Tuning a nanobody against Pneumocystis jirovecii profilin

The target is profilin, a small actin-binding protein, from the fungus Pneumocystis jirovecii. The site is a mostly helical surface formed largely by the two ends of its chain.

Target sequence: MSWGDYINKSLLETGKITNAAIASREGTSVWASNDGFSLGLDELKILASGFDDPTQILGSGFYLSGKKYVAIRVEGRSIYGKQGSESVYCVQTGKTIIIACFHKTTQTGEAVKIVETLSDYLISVGF

Starting nanobody: QVQLQESGGGLVQAGGSLRLSCAAAGRTDSLIAMGWFRQAPGKEREFVGTMLLLFGIAYYADSVKGRFIISRDNAKNTVYLQMNSLKPEDTAVYYCAAMEPRRNPAGDYDYWGQGTQVTVSS

The predicted pose of the binder on its target:
């Protein structure tokens, strides 16, 4: 199964996630994303550091594909952010960061369950 | 608490097919995955495949891709492993396993069945 297959089958094809990406945990490379969701490595490095020390992103927000999100919650292995009517849920695993955007018409708990299910699976297979 | 019970194991000739079943009972609504592992004598238990229950997406180990298919019933409390084109190397005890969200940070499955023997004769 390719990294693009995880994006497509477990995230986008649910109909609940509008943009998605999987990147290295260190924030140094994008392993897969949908067209139109282009993560800069500068953006990704800031996001990745927020899992270790959330001070910067809680104070200044973070960017994904040129959009600025306010960090609402940083807990354990997750970062939840908002930009207008869009939200983003980001989860670290051992070797990855899963990034999933969704519109306000998707229940936050549903989006969280979708992303966390993929996260738990990737951890179970060594990522 | 969840209880898992495998069935469907047995003896089959190489090239044959067999379908294993795993029935889940108890508090199954929190499960996020149900899958299959196997252990041959003297070897480590190895991953076979799993189904992510939210949308019914299955992922497989490379050794069984294209030969094994995971499916579930409409009630979504029973998961099946259809094993086709069986080889002597598939001989093992097959275990059903189930995962709850983030209860185990090491990524281990939380619940395990007792196992069912599959023997593939040459």

The nanobody's CDR2 loop covers a fairly hydrophobic patch that includes target Y6, I114 and Y121, while CDR3 lies near target D120, I123 and S124. All structures and binding effects here are computed, and it would take experiments to confirm them. Every swap is made in the nanobody, on the running best, which is initially the starting design.

Round 1 swaps P to T at position 101, R to H at 102 and G to Y at 107. Predicted affinity decreases. Originally, the backbone of binder R102 hydrogen-bonds to target D120, while the other two residues only graze profilin. The variant has no reliable pose, and the blame can't be divided among the swaps.

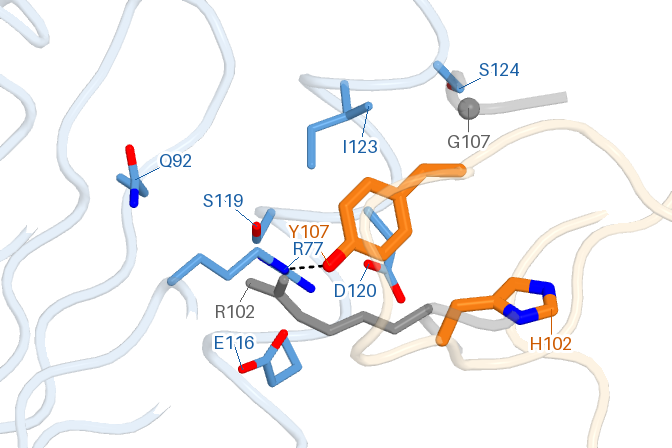
R to H at 102 and G to Y at 107 near target D120, I123 and S124, with old side chains gray, new ones orange and target residues blue. Here and below, any dashes link polar atoms that lie close in one sampled model; the description keeps to bonds found in a majority of the models.

Round 2 pairs L to I at position 54 with R to K at 102, giving a poorer predicted binder. Binder L54 rests against target K113 and I114. Isoleucine branches closer to the backbone and may fit there less well, but the new contacts are uncertain and neither swap is isolated.

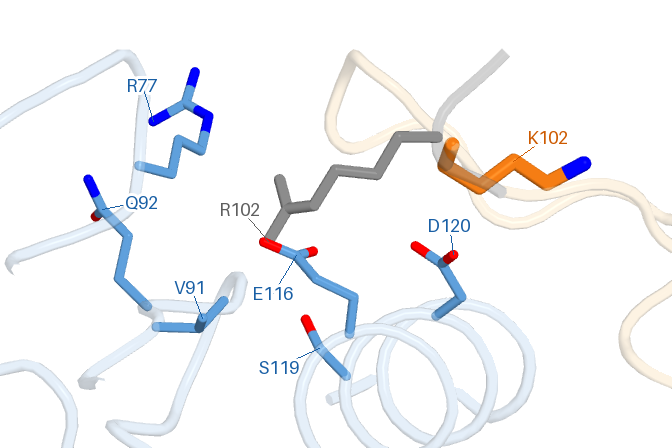
R to K at 102, with target R77, E116 and D120.

In round 3, Y to L at both positions 59 and 109 is predicted to diminish binding. Binder Y59 lies against target M1, Y6 and Y121 and hydrogen-bonds to S10, whereas binder Y109 just brushes target S124. Losing the ring and hydroxyl at 59 seems the likelier cause.

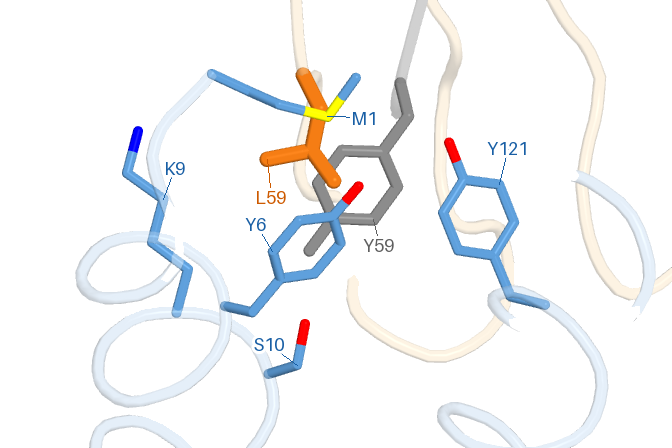
Y to L at 59 among target M1, Y6, S10 and Y121.

Round 4 tries R to N at position 102 alone, and predicted affinity decreases. Asparagine could in principle keep the backbone bond to target D120, yet no dependable pose emerges. The side chain evidently matters too, perhaps through its length or its positive charge near that aspartate.

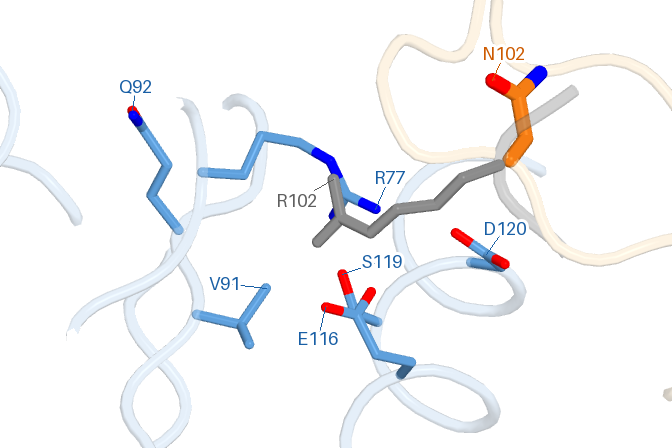
R to N at 102, with target R77, E116 and D120.

Round 5 brings G to R at position 107 and Y to F at 109. The result is a poorer predicted binder. Both original residues skim target S124, and the glycine also skims I123. Arginine may crowd this edge, though the variant can't be placed well enough to tell.

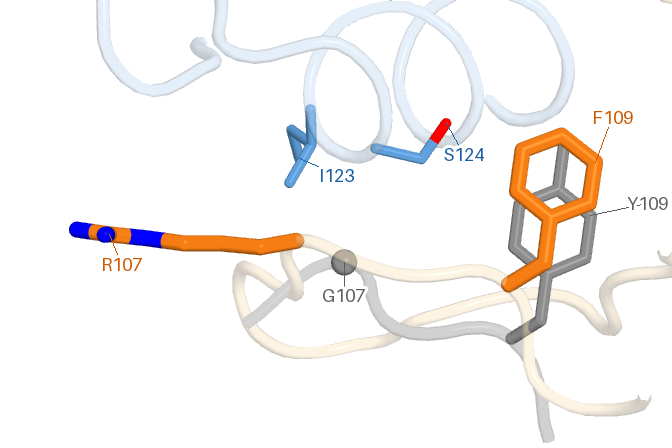
G to R at 107 and Y to F at 109 beside target I123 and S124.

Round 6, A to R at position 58 with P to E at 105, is predicted to diminish binding. Binder A58 has only glancing contact with target M1, as binder P105 does with target R77 and I123. Such light contacts don't explain the loss.

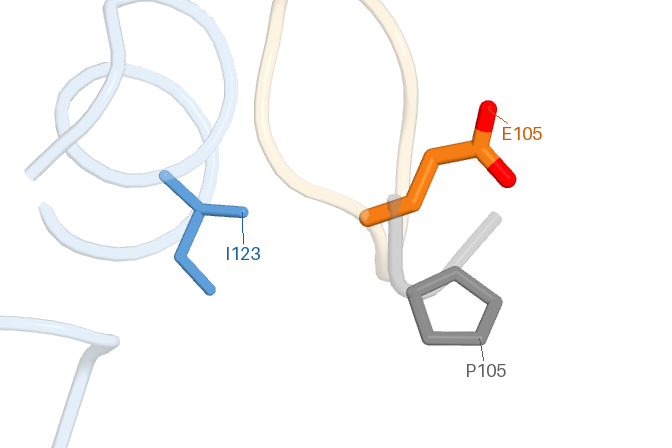
P to E at 105 near target I123.

With R to G at position 103 and G to A at 107 in round 7, predicted affinity decreases. Binder R103 has no consistent partner on profilin, and G107 hardly reaches it. A change in the shape or flexibility of CDR3 is possible, but the contacts offer no answer.

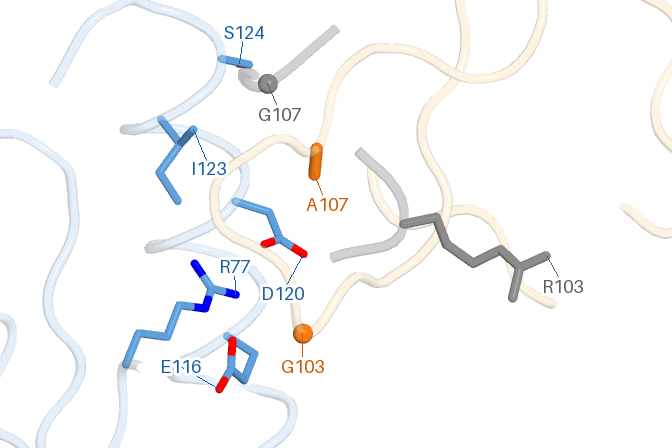
R to G at 103 and G to A at 107, with target R77, D120 and I123.

Round 8 combines Y to L at position 59 with G to V at 107 and yields a poorer predicted binder. Leucine again can't supply the hydrogen bond to target S10. Suspicion on position 59 grows, although the valine may also contribute.

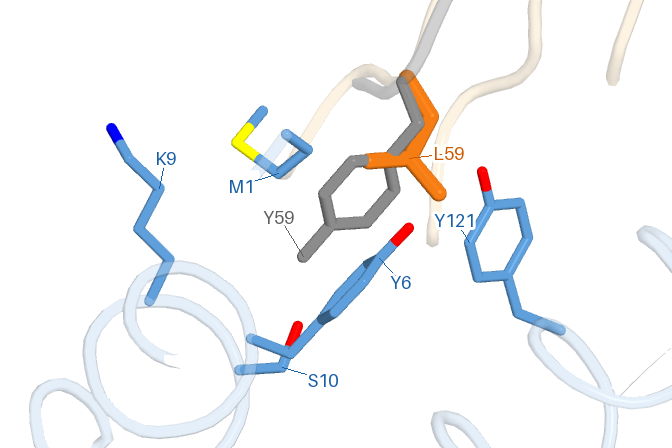
Y to L at 59, overlaid on the earlier design's pose, with target Y6, S10 and Y121.

Round 9 swaps A to S at position 106, which is predicted to diminish binding. The alanine makes only faint contact with target I123, and the serine variant has no trustworthy placement, so the cause is unclear.

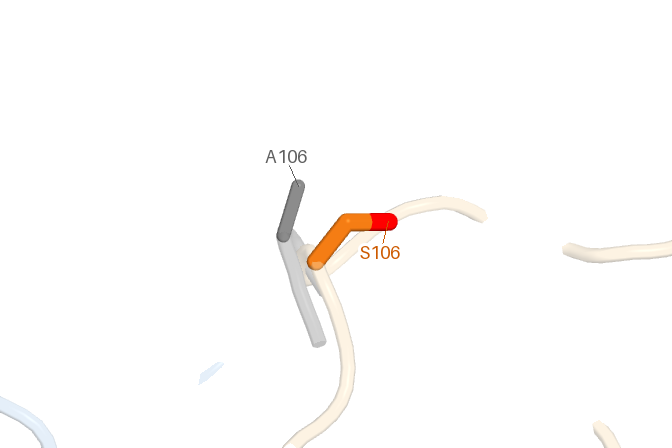
A to S at 106, overlaid on the earlier design's pose, with no target residue near enough to draw.

Round 10 changes F to G at position 55, M to L at 99 and P to G at 101. Predicted affinity decreases. Binder F55 covers target T14 and I114, and binder M99 leans on target D120. Deleting the ring probably costs packing, and two new glycines may loosen the loops, but these effects can't be separated.

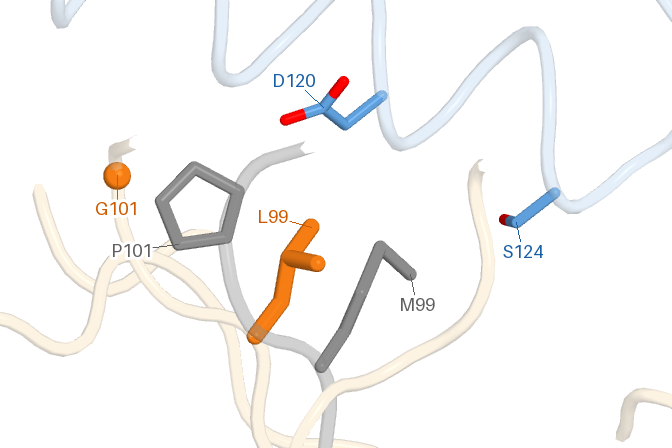
M to L at 99 and P to G at 101 near target D120 and S124.

In round 11, L to K at position 54 makes a poorer predicted binder. The leucine sits against target K113 and I114, so lysine would bring a positive charge next to a like charge and a hydrophobic side chain, a plausible mismatch.

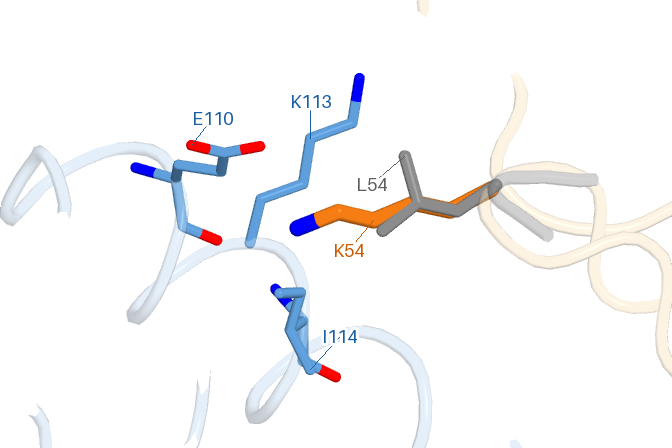
L to K at 54, overlaid on the earlier design's pose, with target E110, K113 and I114.

Round 12 tests R to M at position 102 and Y to K at 109, and the pair is predicted to diminish binding. Methionine keeps much of arginine's length near target D120 but drops the charge. That fits a preference for a cation, though losing the tyrosine beside target S124 could matter as well.

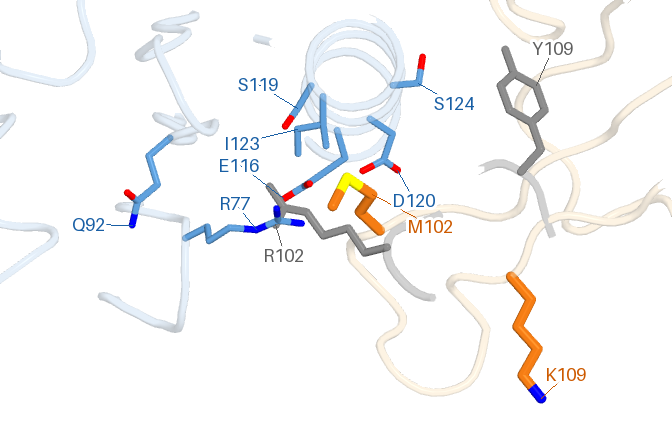
R to M at 102 and Y to K at 109, overlaid on the earlier design's pose, with target E116, D120 and S124.

Round 13 swaps I to V at position 57, and predicted affinity increases sharply. Both residues rest against target K9, so the contacts don't account for so large a gain. Valine, one carbon smaller, may simply settle more easily against the lysine. This variant becomes the running best.

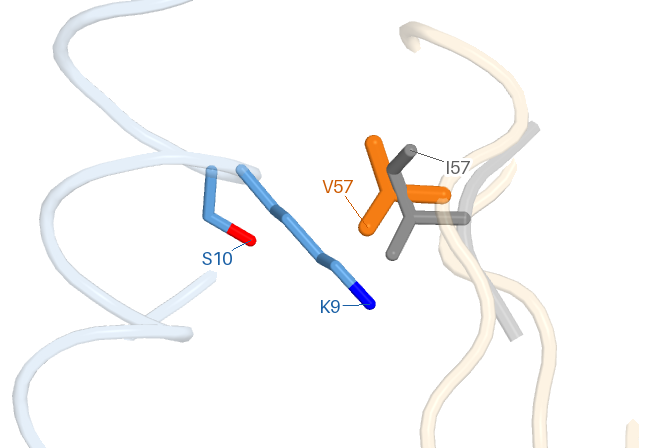
I to V at 57 beside target K9 and S10.

Round 14 swaps N to G at position 104, and predicted affinity decreases sharply. The asparagine only grazes target I123, yet without it the nanobody has no reliable pose. An effect on loop conformation seems more likely than lost packing.

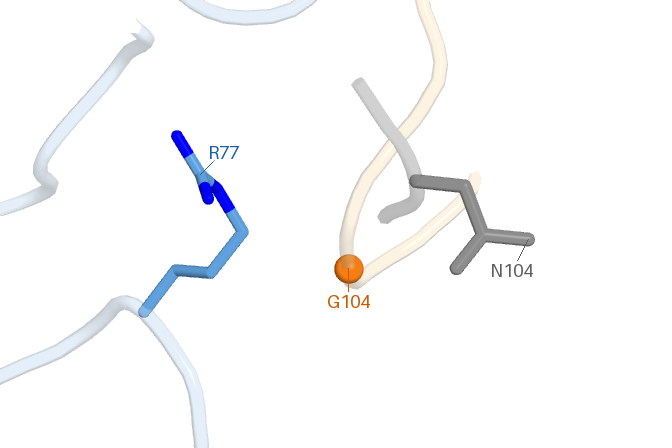
N to G at 104 near target R77.

Round 15 combines F to Y at position 55, N to G at 104 and G to A at 107, which is predicted to boost binding. Binder Y55 keeps the ring against target T14 and I114, binder G104 has no lasting contact, and binder A107 now nestles against target I123. That added methyl contact may help, but no swap can claim the credit alone. Since G104 by itself was very costly, and A107 was part of a losing pair, context clearly counts. All three swaps join the running best.

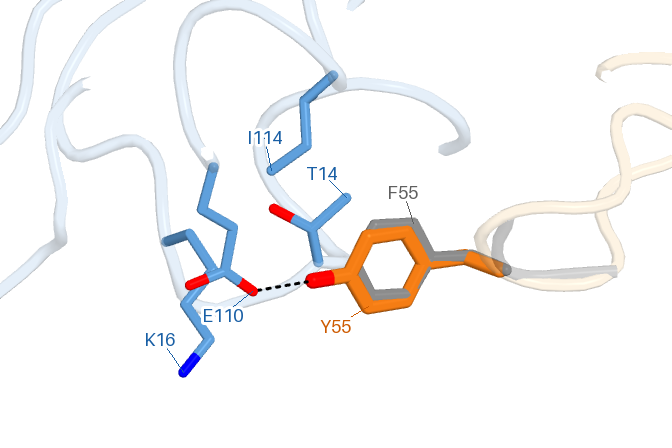
F to Y at 55, with target T14, K16, E110 and I114.

In round 16, L to H at position 54 gives a far poorer predicted binder. The leucine's contact with target K113 and I114 gives way to an uncertain pose. With isoleucine and lysine also appearing in losing variants, this spot seems to favor leucine's shape as well as its hydrophobicity.

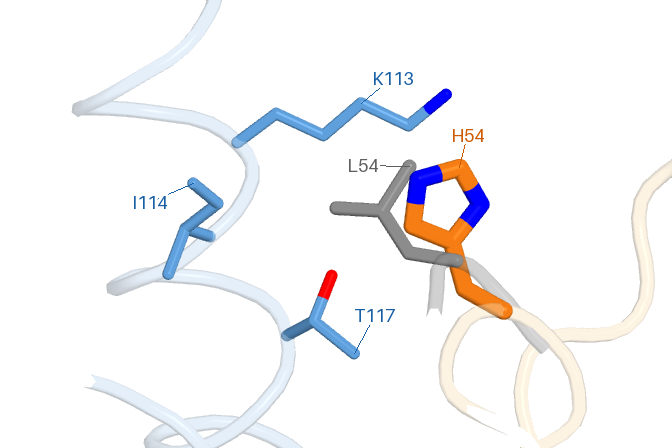
L to H at 54, with target K113, I114 and T117.

Round 17 makes R to K at position 102 and P to R at 105. Predicted affinity increases. Binder K102 keeps the backbone bond to target D120 and also lies against that residue, while position 105 has no stable contact before or after. Nearby, new backbone hydrogen bonds link binder R103 to target R77 and binder G104 to target D120. Removing proline may let the loop settle differently, though the two swaps aren't tested apart. Both are carried forward.

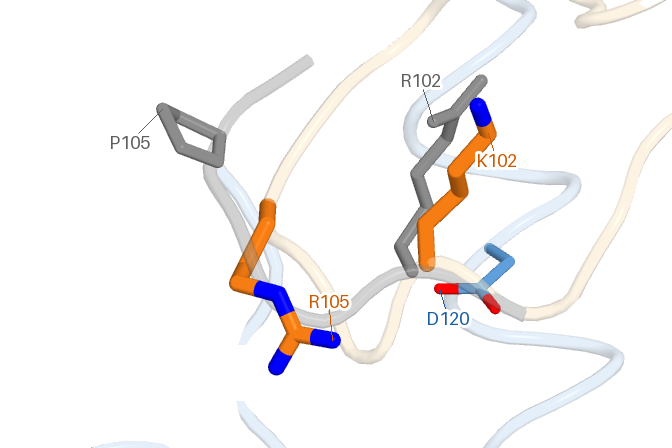
R to K at 102 and P to R at 105, with target D120.

Round 18, A to Y at position 107, is predicted to diminish binding greatly. Tyrosine still meets target I123, as alanine does, but the backbone bond from binder G104 to target D120 disappears. The bulky ring probably pushes the loop out of position, and the running best keeps its alanine.

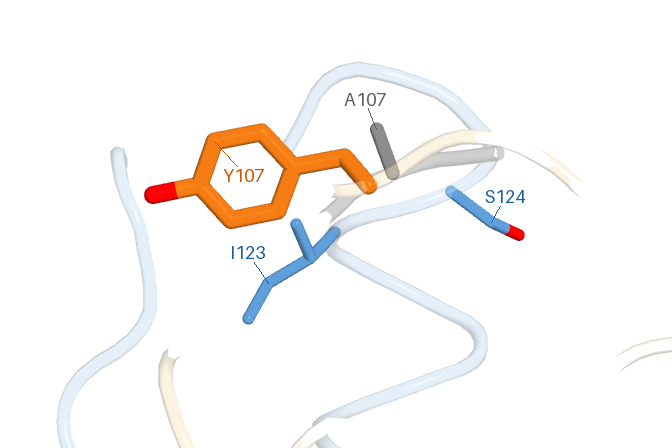
A to Y at 107 beside target I123 and S124.

The overall best is the round 17 design, a far better predicted binder than the start, with a confidently modelled interface. It carries the new residues Y55, V57, K102, G104, R105 and A107.

Final nanobody: QVQLQESGGGLVQAGGSLRLSCAAAGRTDSLIAMGWFRQAPGKEREFVGTMLLLYGVAYYADSVKGRFIISRDNAKNTVYLQMNSLKPEDTAVYYCAAMEPKRGRAADYDYWGQGTQVTVSS

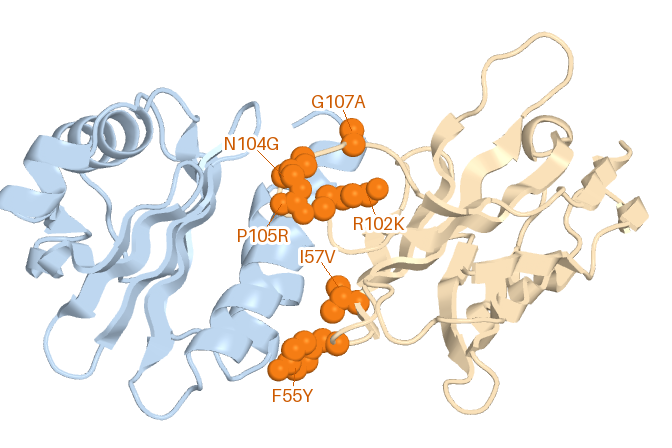
The whole final complex, with profilin pale blue, the nanobody pale orange and the side chains that differ from the start as orange spheres.

For this target, the predictions favor a closely fitted, largely hydrophobic CDR2. That means leucine at 54 against target K113 and I114, an aromatic ring at 55 over target T14 and I114, valine at 57 against target K9, and tyrosine at 59 to meet target M1, Y6 and Y121 and hydrogen-bond to S10. Binder I32, F47, T50 and L52, never varied here, complete the surface around target T117 and Y121.

In CDR3, they favor a backbone at 102 to 104 that can hydrogen-bond to target D120 and R77, with a long, positive side chain at 102 and a small alanine at 107 against target I123. They argue against polar or charged residues at 54, stripping the rings from 55 or 59, and bulk at 107. Glycine at 104 is favored only in company with Y55 and A107, so those three are best transferred together.